# Minibinder variants against a HAD hydrolase-like protein

The target is a HAD hydrolase-like protein from a Patescibacteria bacterium.

Target sequence: MQSLNKPIIFFDIDYTLFDTALFKKTNFTKYSLYEEVPSVLANLSKNLELGIFSQGDKDLQNSKLKVTKIDHFFQKEHIYIESEKEEKIKSIIEKYKNIQLYIAEDKLFILSLMKKENPDIFTIWIKRGVYAQNQKPIPDFMPDAVMYNLSGIIPLIDKKHGLTLHSY

Starting binder sequence: SSAFRELIERLAEVIAEMDDEDALVQRLMLLFSRLMRADDEDEAYALVGEIVNVLESLITSDYPEYREAVRELKREFERLLREYRAQ

A model of the two together, with the target as the first chain:
Amino acid sequence: MQSLNKPIIFFDIDYTLFDTALFKKTNFTKYSLYEEVPSVLANLSKNLELGIFSQGDKDLQNSKLKVTKIDHFFQKEHIYIESEKEEKIKSIIEKYKNIQLYIAEDKLFILSLMKKENPDIFTIWIKRGVYAQNQKPIPDFMPDAVMYNLSGIIPLIDKKHGLTLHSY
Amino acid sequence: SSAFRELIERLAEVIAEMDDEDALVQRLMLLFSRLMRADDEDEAYALVGEIVNVLESLITSDYPEYREAVRELKREFERLLREYRAQ
């Protein structure tokens, strides 16, 4: 069987997969995913590669994935935990230049930088958490999709690529 | 002690006001969580030493509005370390 270039979707961790507000409220002790996350990741993994593009401390961010038991959805070569996300945008885009890239992120500014670097990236703004709540519009930038949780990604991917990308 | 508990609460308050996606701030979150779970005093004070090192790094970082609060916290944790080591 010939393997075609699979689309990849990158997720931020904080406020996208992981309930960072609860983590902070509980003095950094409660590790929790948003309710829809495990089922959405399981569904998407059938036809897409899943990646992480996150800013923060490598040990803490990896522990968020491990403790919540979603680390198994992501191949190590598709996990980017960076002290400065902006500095890695170009290299990530170059590495994945020949496949369809989706990015789900709560910080609109990051989406705008990625779209500017490659207009073919599909940007999904997850309007959840403090950064999304306080976000002002960015001039001359409109994300390709806007949603309040990850559930909407599934029908969005199906619609963009027809009914099903690939079925087993 | 109540002085240690009060200082821990102040650390959590300062962390909560800072950028929760900054790598140094997240290192403090991790160390704080480990400190709250520590079962033995030597382990707790080893973690305090690590917290002091991260606070020192934050003093030289791009957070001028928090620099004074971070310096005060670092001095207080250093005082606790000196008192512990003098026992």

All structures and mutation effects here were computed, and none was measured by experiment.

## 1. Binder positions 16, 20 and 30

For alanine 16 to proline, aspartate 20 to asparagine and leucine 30 to serine, the model expected binding to fall sharply. No reliable complex emerged, so the starting design remained the template, the best design so far. Binder Asp20 had hydrogen-bonded to target Tyr15 and Tyr131 and formed a salt bridge with Lys24, while binder Leu30 had rested on target Asp59 and Leu60. Lost charge, lost bulk or a proline-distorted helix could each have been responsible.

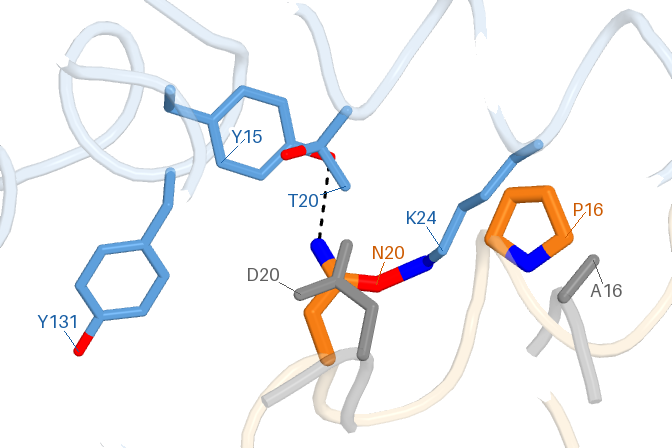
Aspartate 20 to asparagine and alanine 16 to proline near target Tyr15, Lys24 and Tyr131, with old side chains gray, new ones orange and target residues blue. These views use one predicted model apiece and draw its polar contacts as dashes; the text follows the consensus of the predictions, so the two can differ.

## 2. Binder position 21

With glutamate 21 to leucine, the predicted interaction was undisturbed, and the template stayed. This loop glutamate had paired with target Lys107 but also sat near the acidic Asp12, Asp14 and Asp106. Leucine lay against target Asp14, Gln55, Lys107 and Tyr131, so relief from repulsion may have offset the lost salt bridge.

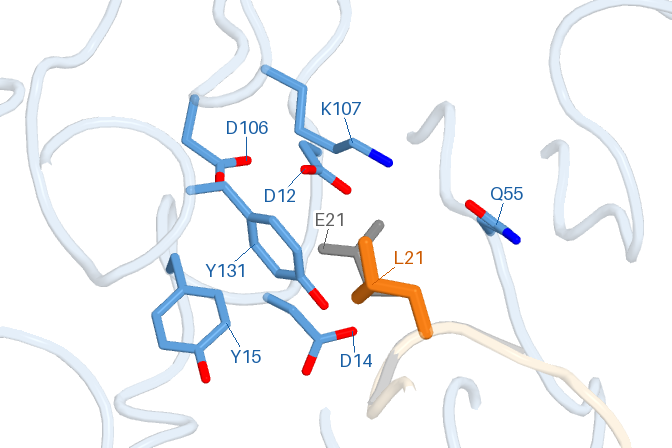
Glutamate 21 to leucine among target Asp14, Gln55, Lys107 and Tyr131.

## 3. Binder positions 12, 15 and 16

Alanine 12 to histidine, isoleucine 15 to phenylalanine and alanine 16 to tyrosine likely made the binder looser than the template, and were dropped. The new histidine and tyrosine both hydrogen-bonded to target Lys24, but phenylalanine lost the isoleucine's contact with target Phe28. That loss in the first helix may have outweighed the gains, though it was not tested alone.

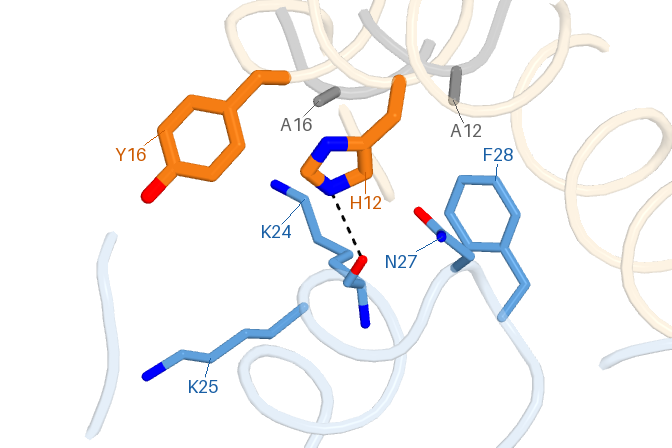
Alanine 12 to histidine and alanine 16 to tyrosine beside target Lys24, Asn27 and Phe28.

## 4. Binder positions 21, 23 and 32

For predicted binding, glutamate 21 to arginine, alanine 23 to glycine and phenylalanine 32 to glutamate were highly detrimental, leaving no dependable placement. Binder Ala23 had touched target Gly56 and Ser83, and binder Phe32 had covered target Asn27 and Phe28. Arginine might repel target Lys107, glycine can loosen a helix, and glutamate suits an aromatic neighbor poorly, but these effects could not be separated.

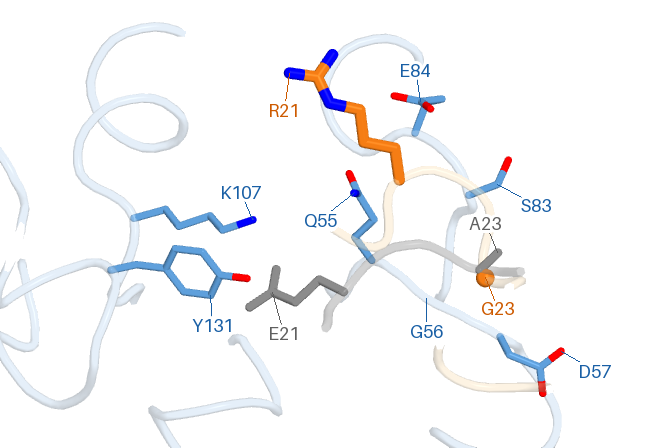
Glutamate 21 to arginine and alanine 23 to glycine, laid onto the template's pose near target Gly56, Ser83 and Lys107.

## 5. Binder positions 21, 27 and 29

For glutamate 21 to aspartate, arginine 27 to alanine and methionine 29 to leucine, the model expected binding to fall steeply. It could not dock this variant convincingly. In the template's second helix, Arg27 had formed salt bridges with target Asp57 and Asp59, and Met29 had nestled against target Phe23, Phe28 and Leu60. Disturbing either could have mattered.

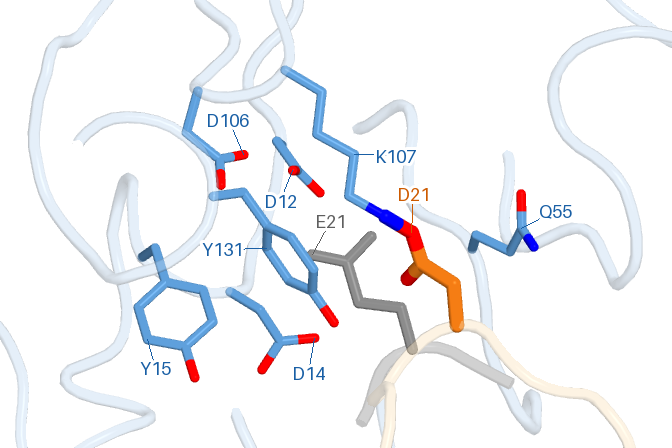
Glutamate 21 to aspartate near target Asp12, Asp14, Asp106 and Lys107.

## 6. Binder position 15

Due to isoleucine 15 to arginine, the predicted interaction was severely undermined, with no trustworthy bound structure. Isoleucine had leaned on target Phe28, and a long, charged side chain was probably a poor substitute at this hydrophobic contact.

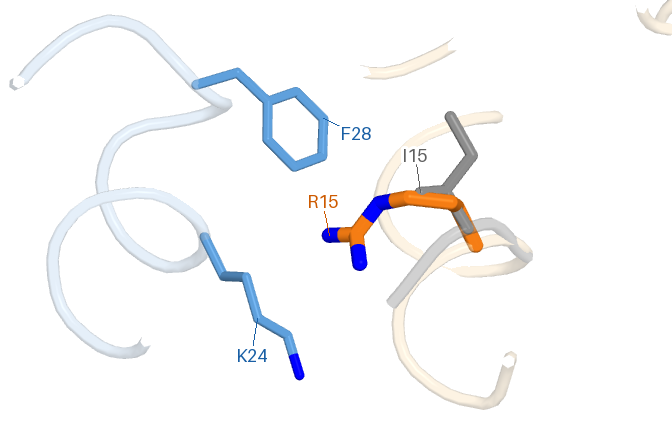
Isoleucine 15 to arginine beside target Lys24 and Phe28.

## 7. Binder positions 16, 27 and 33

Alanine 16 to tyrosine, arginine 27 to asparagine and serine 33 to methionine likely gave a looser binder, so the template stood. Tyrosine met target Lys24, and methionine reached target Phe28 and Tyr31 but gave up serine's hydrogen bond to the Phe28 backbone. Asparagine only grazed target Asp57 and formed no salt bridges. The added packing apparently did not repay the polar losses.

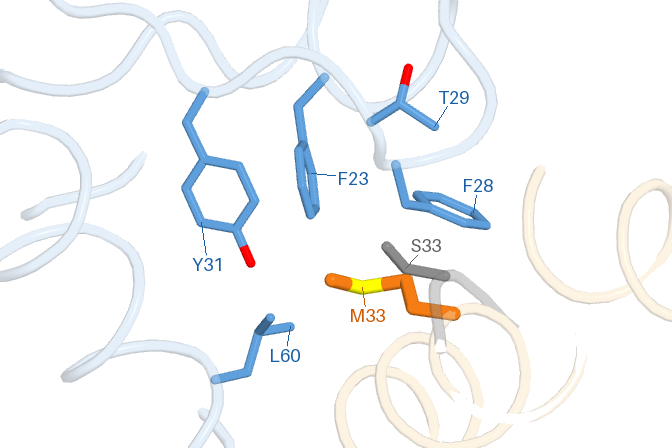
Serine 33 to methionine near target Phe28, Thr29 and Tyr31.

## 8. Binder position 21

For predicted binding, glutamate 21 to serine was neutral, and it was not adopted. Serine replaced the salt bridge to target Lys107 with a hydrogen bond and brought no charge near the target's aspartates. As with leucine, the acid appeared dispensable.

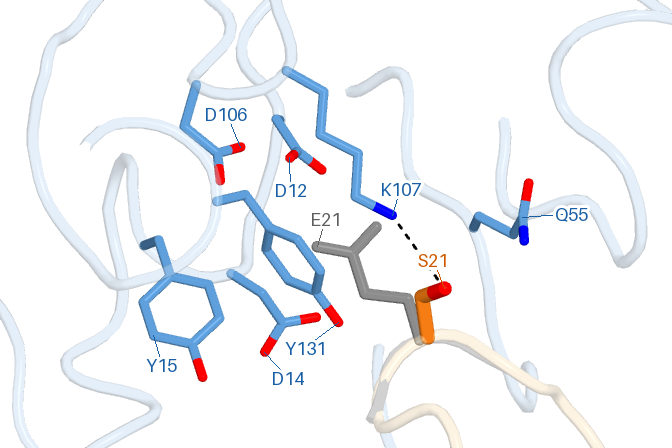
Glutamate 21 to serine near target Asp14, Asp106 and Lys107.

## 9. Binder position 26

For glutamine 26 to glutamate, the model expected binding to fall drastically, and it found no convincing complex. This second-helix glutamine had hydrogen-bonded to target Asp14, Gln61 and the Asp57 backbone while touching Gly56 and Leu60. Glutamate has nearly the same shape, but its side chain cannot donate hydrogen bonds, and its charge was probably unwelcome near the aspartates.

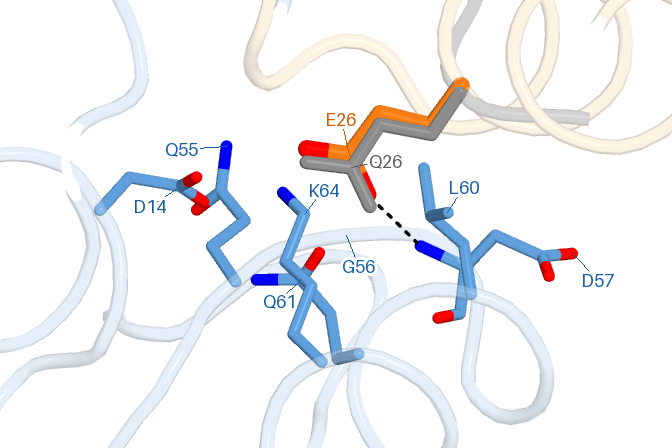
Glutamine 26 to glutamate among target Asp14, Gly56, Asp57 and Gln61.

## 10. Binder position 30

Leucine 30 to histidine left the computed interaction undisturbed and the template in place. Histidine kept leucine's contacts with target Asp59 and Leu60, suggesting that this partly polar surface could accept a ring.

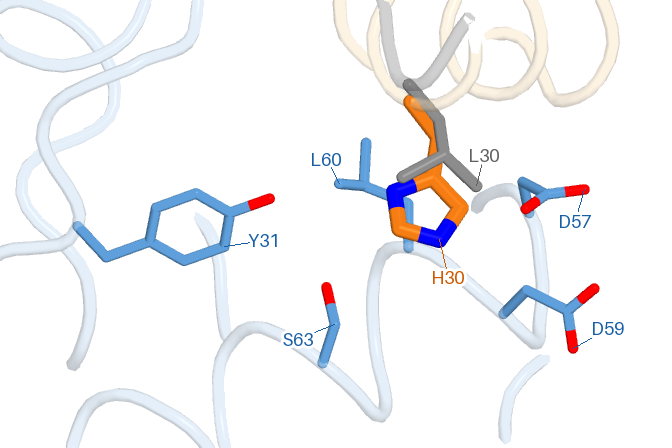
Leucine 30 to histidine beside target Asp59, Leu60 and Ser63.

## 11. Binder position 29

Methionine 29 to leucine likely made the binder much looser than the template. Leucine still touched target Phe28 and Leu60 but no longer reached Phe23. Binder Leu30 also lost target Leu60, and binder Ser33 lost its hydrogen bond and packing with target Phe28. The shorter, branched side chain seemed to unseat this stretch of helix, which may also help explain variant 5.

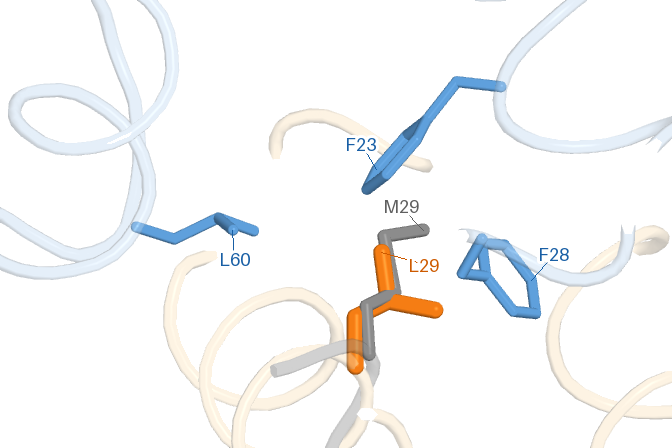
Methionine 29 to leucine against target Phe23, Phe28 and Leu60.

## 12. Binder position 13

For predicted binding, glutamate 13 to proline was beneficial, and this variant became the template. Neither residue had lasting contact with the target. However, binder Ala12 now lay against target Asn27 and Phe28, and the backbone of binder Ala16 hydrogen-bonded to target Lys24. Binder Ala23 and Phe32 lost their hold on target Gly56 and Asn27, respectively. Proline may have helped indirectly by reshaping the first helix.

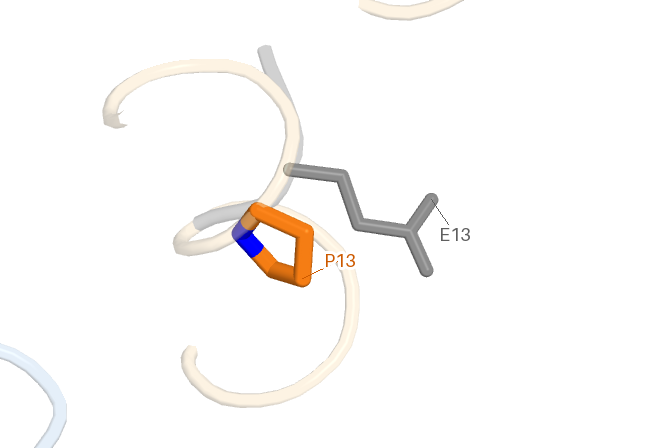
Glutamate 13 to proline, with no target residue close enough to draw.

## 13. Binder position 83

For glutamate 83 to alanine, the model expected binding to hold, and the Pro13 template was kept. This fourth-helix position made no consistent target contact with either side chain.

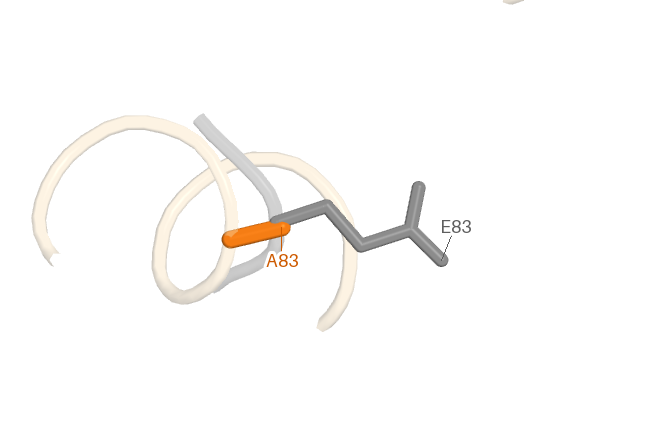
Glutamate 83 to alanine, with no target residue within drawing range.

## 14. Binder positions 21, 23 and 26

Due to glutamate 21 to glutamine, alanine 23 to serine and glutamine 26 to aspartate, the predicted interaction was undermined. Gln21 lost the salt bridge to target Lys107 and the contact with Tyr131, while Ser23, like alanine, only brushed target Gly56 and Asp57. Asp26 kept the hydrogen bond to the target's Asp57 backbone but no longer reached Gln61. Given variant 9, the acid at position 26 was a plausible, though unproven, cause.

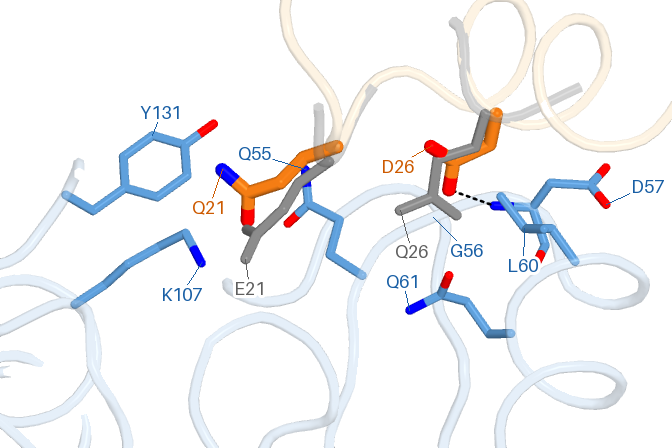
Glutamine 26 to aspartate and glutamate 21 to glutamine near target Asp57, Gln61 and Lys107.

## 15. Binder positions 9, 20 and 27

Glutamate 9 to aspartate, aspartate 20 to glutamate and arginine 27 to glutamine likely made the binder far looser. Asp9 gained a hydrogen bond to target Asn27, and Glu20 kept its polar links to target Tyr15, Lys24 and Tyr131. However, binder Asp19 lost its hydrogen bond to target Tyr131, and Gln27 lacked arginine's salt bridges. A displaced loop, the missing positive charge or both may have been to blame.

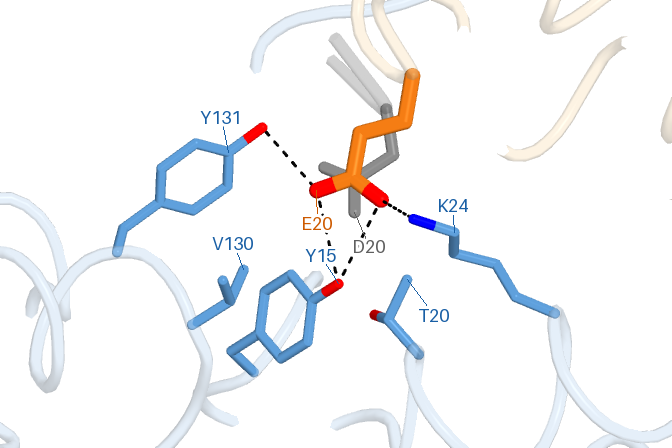
Aspartate 20 to glutamate near target Tyr15, Lys24 and Tyr131.

## 16. Binder positions 21, 30 and 32

For predicted binding, glutamate 21 to serine, leucine 30 to tyrosine and phenylalanine 32 to leucine were beneficial, and they joined Pro13 in the new template. Ser21 hydrogen-bonded to target Lys107, Tyr30 extended past target Asp59 and Leu60 to Ser63, and Leu32 kept contact with target Phe28. Binder Gln26 also gained a hydrogen bond to the target's Gln55 backbone. Serine alone had been neutral on the starting design, but no single mutation could be credited here.

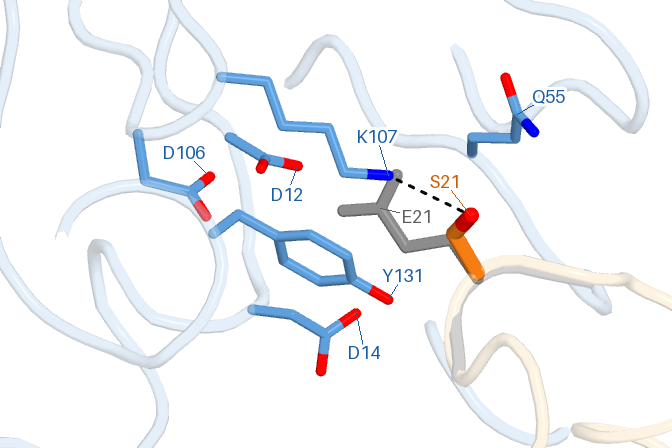
Glutamate 21 to serine near target Asp14, Gln55 and Lys107.

## 17. Binder position 27

For arginine 27 to lysine, the model expected binding to hold, and arginine was retained. Lysine touched target Asp57 but lacked the salt bridges to Asp57 and Asp59. A positive charge near this acidic patch may therefore have mattered more than exact pairing.

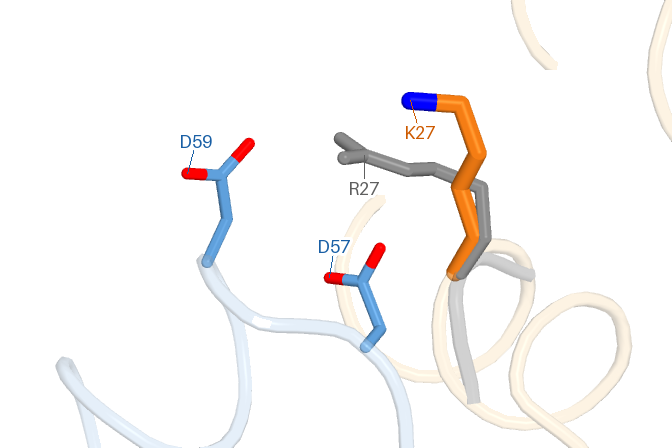
Arginine 27 to lysine beside target Asp57 and Asp59.

## 18. Binder position 9

With glutamate 9 to arginine, the predicted interaction was undisturbed, and the template stayed. Both side chains only skimmed target Asn27, and nearby contacts were gained as well as lost. Charge seemed unimportant at this edge of the interface.

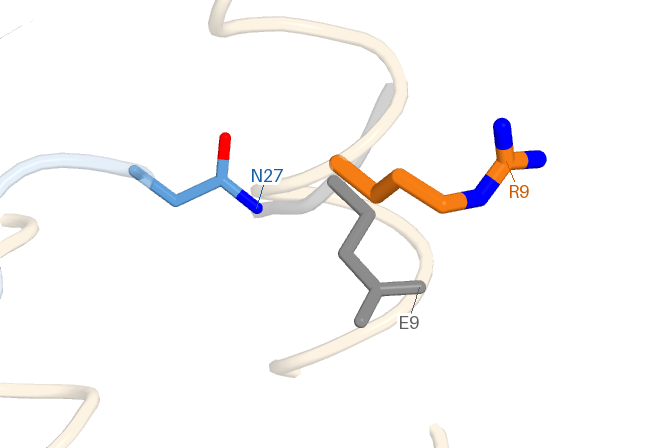
Glutamate 9 to arginine near target Asn27.

## Final design and the target's preferences

Variant 16 was the best overall, with a confidently modelled interface and better predicted binding than the start. It carried Pro13, Ser21, Tyr30 and Leu32.

Final binder sequence: SSAFRELIERLAPVIAEMDDSDALVQRLMYLLSRLMRADDEDEAYALVGEIVNVLESLITSDYPEYREAVRELKREFERLLREYRAQ

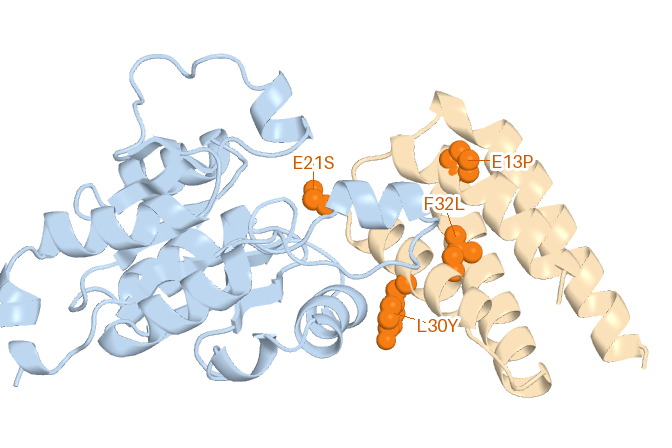
The final complex, with the target pale blue, the binder pale orange and side chains that differ from the start as orange spheres.

The predictions favored hydrophobic cover for target Phe28 from binder Ile15, Met29 and Leu32, with flexible Met29 also reaching target Phe23 and Ser33 hydrogen-bonding to the Phe28 backbone. They favored a neutral glutamine at binder position 26, against the target's Gln55 to Asp57 backbone, and probably a positive residue at 27, facing target Asp57 and Asp59. Binder Asp19 and Asp20 held target Tyr131, with Asp20 also engaging Tyr15 and Lys24, although neither was changed alone.

Binder position 21 accepted uncharged residues, position 30 accepted a ring, and proline at 13 helped without touching the target. The clearest things to avoid were arginine at 15, glutamate at 26 and leucine at 29. Replacing Asp20 or neutralizing position 27 also looked risky, though only in combination with other mutations.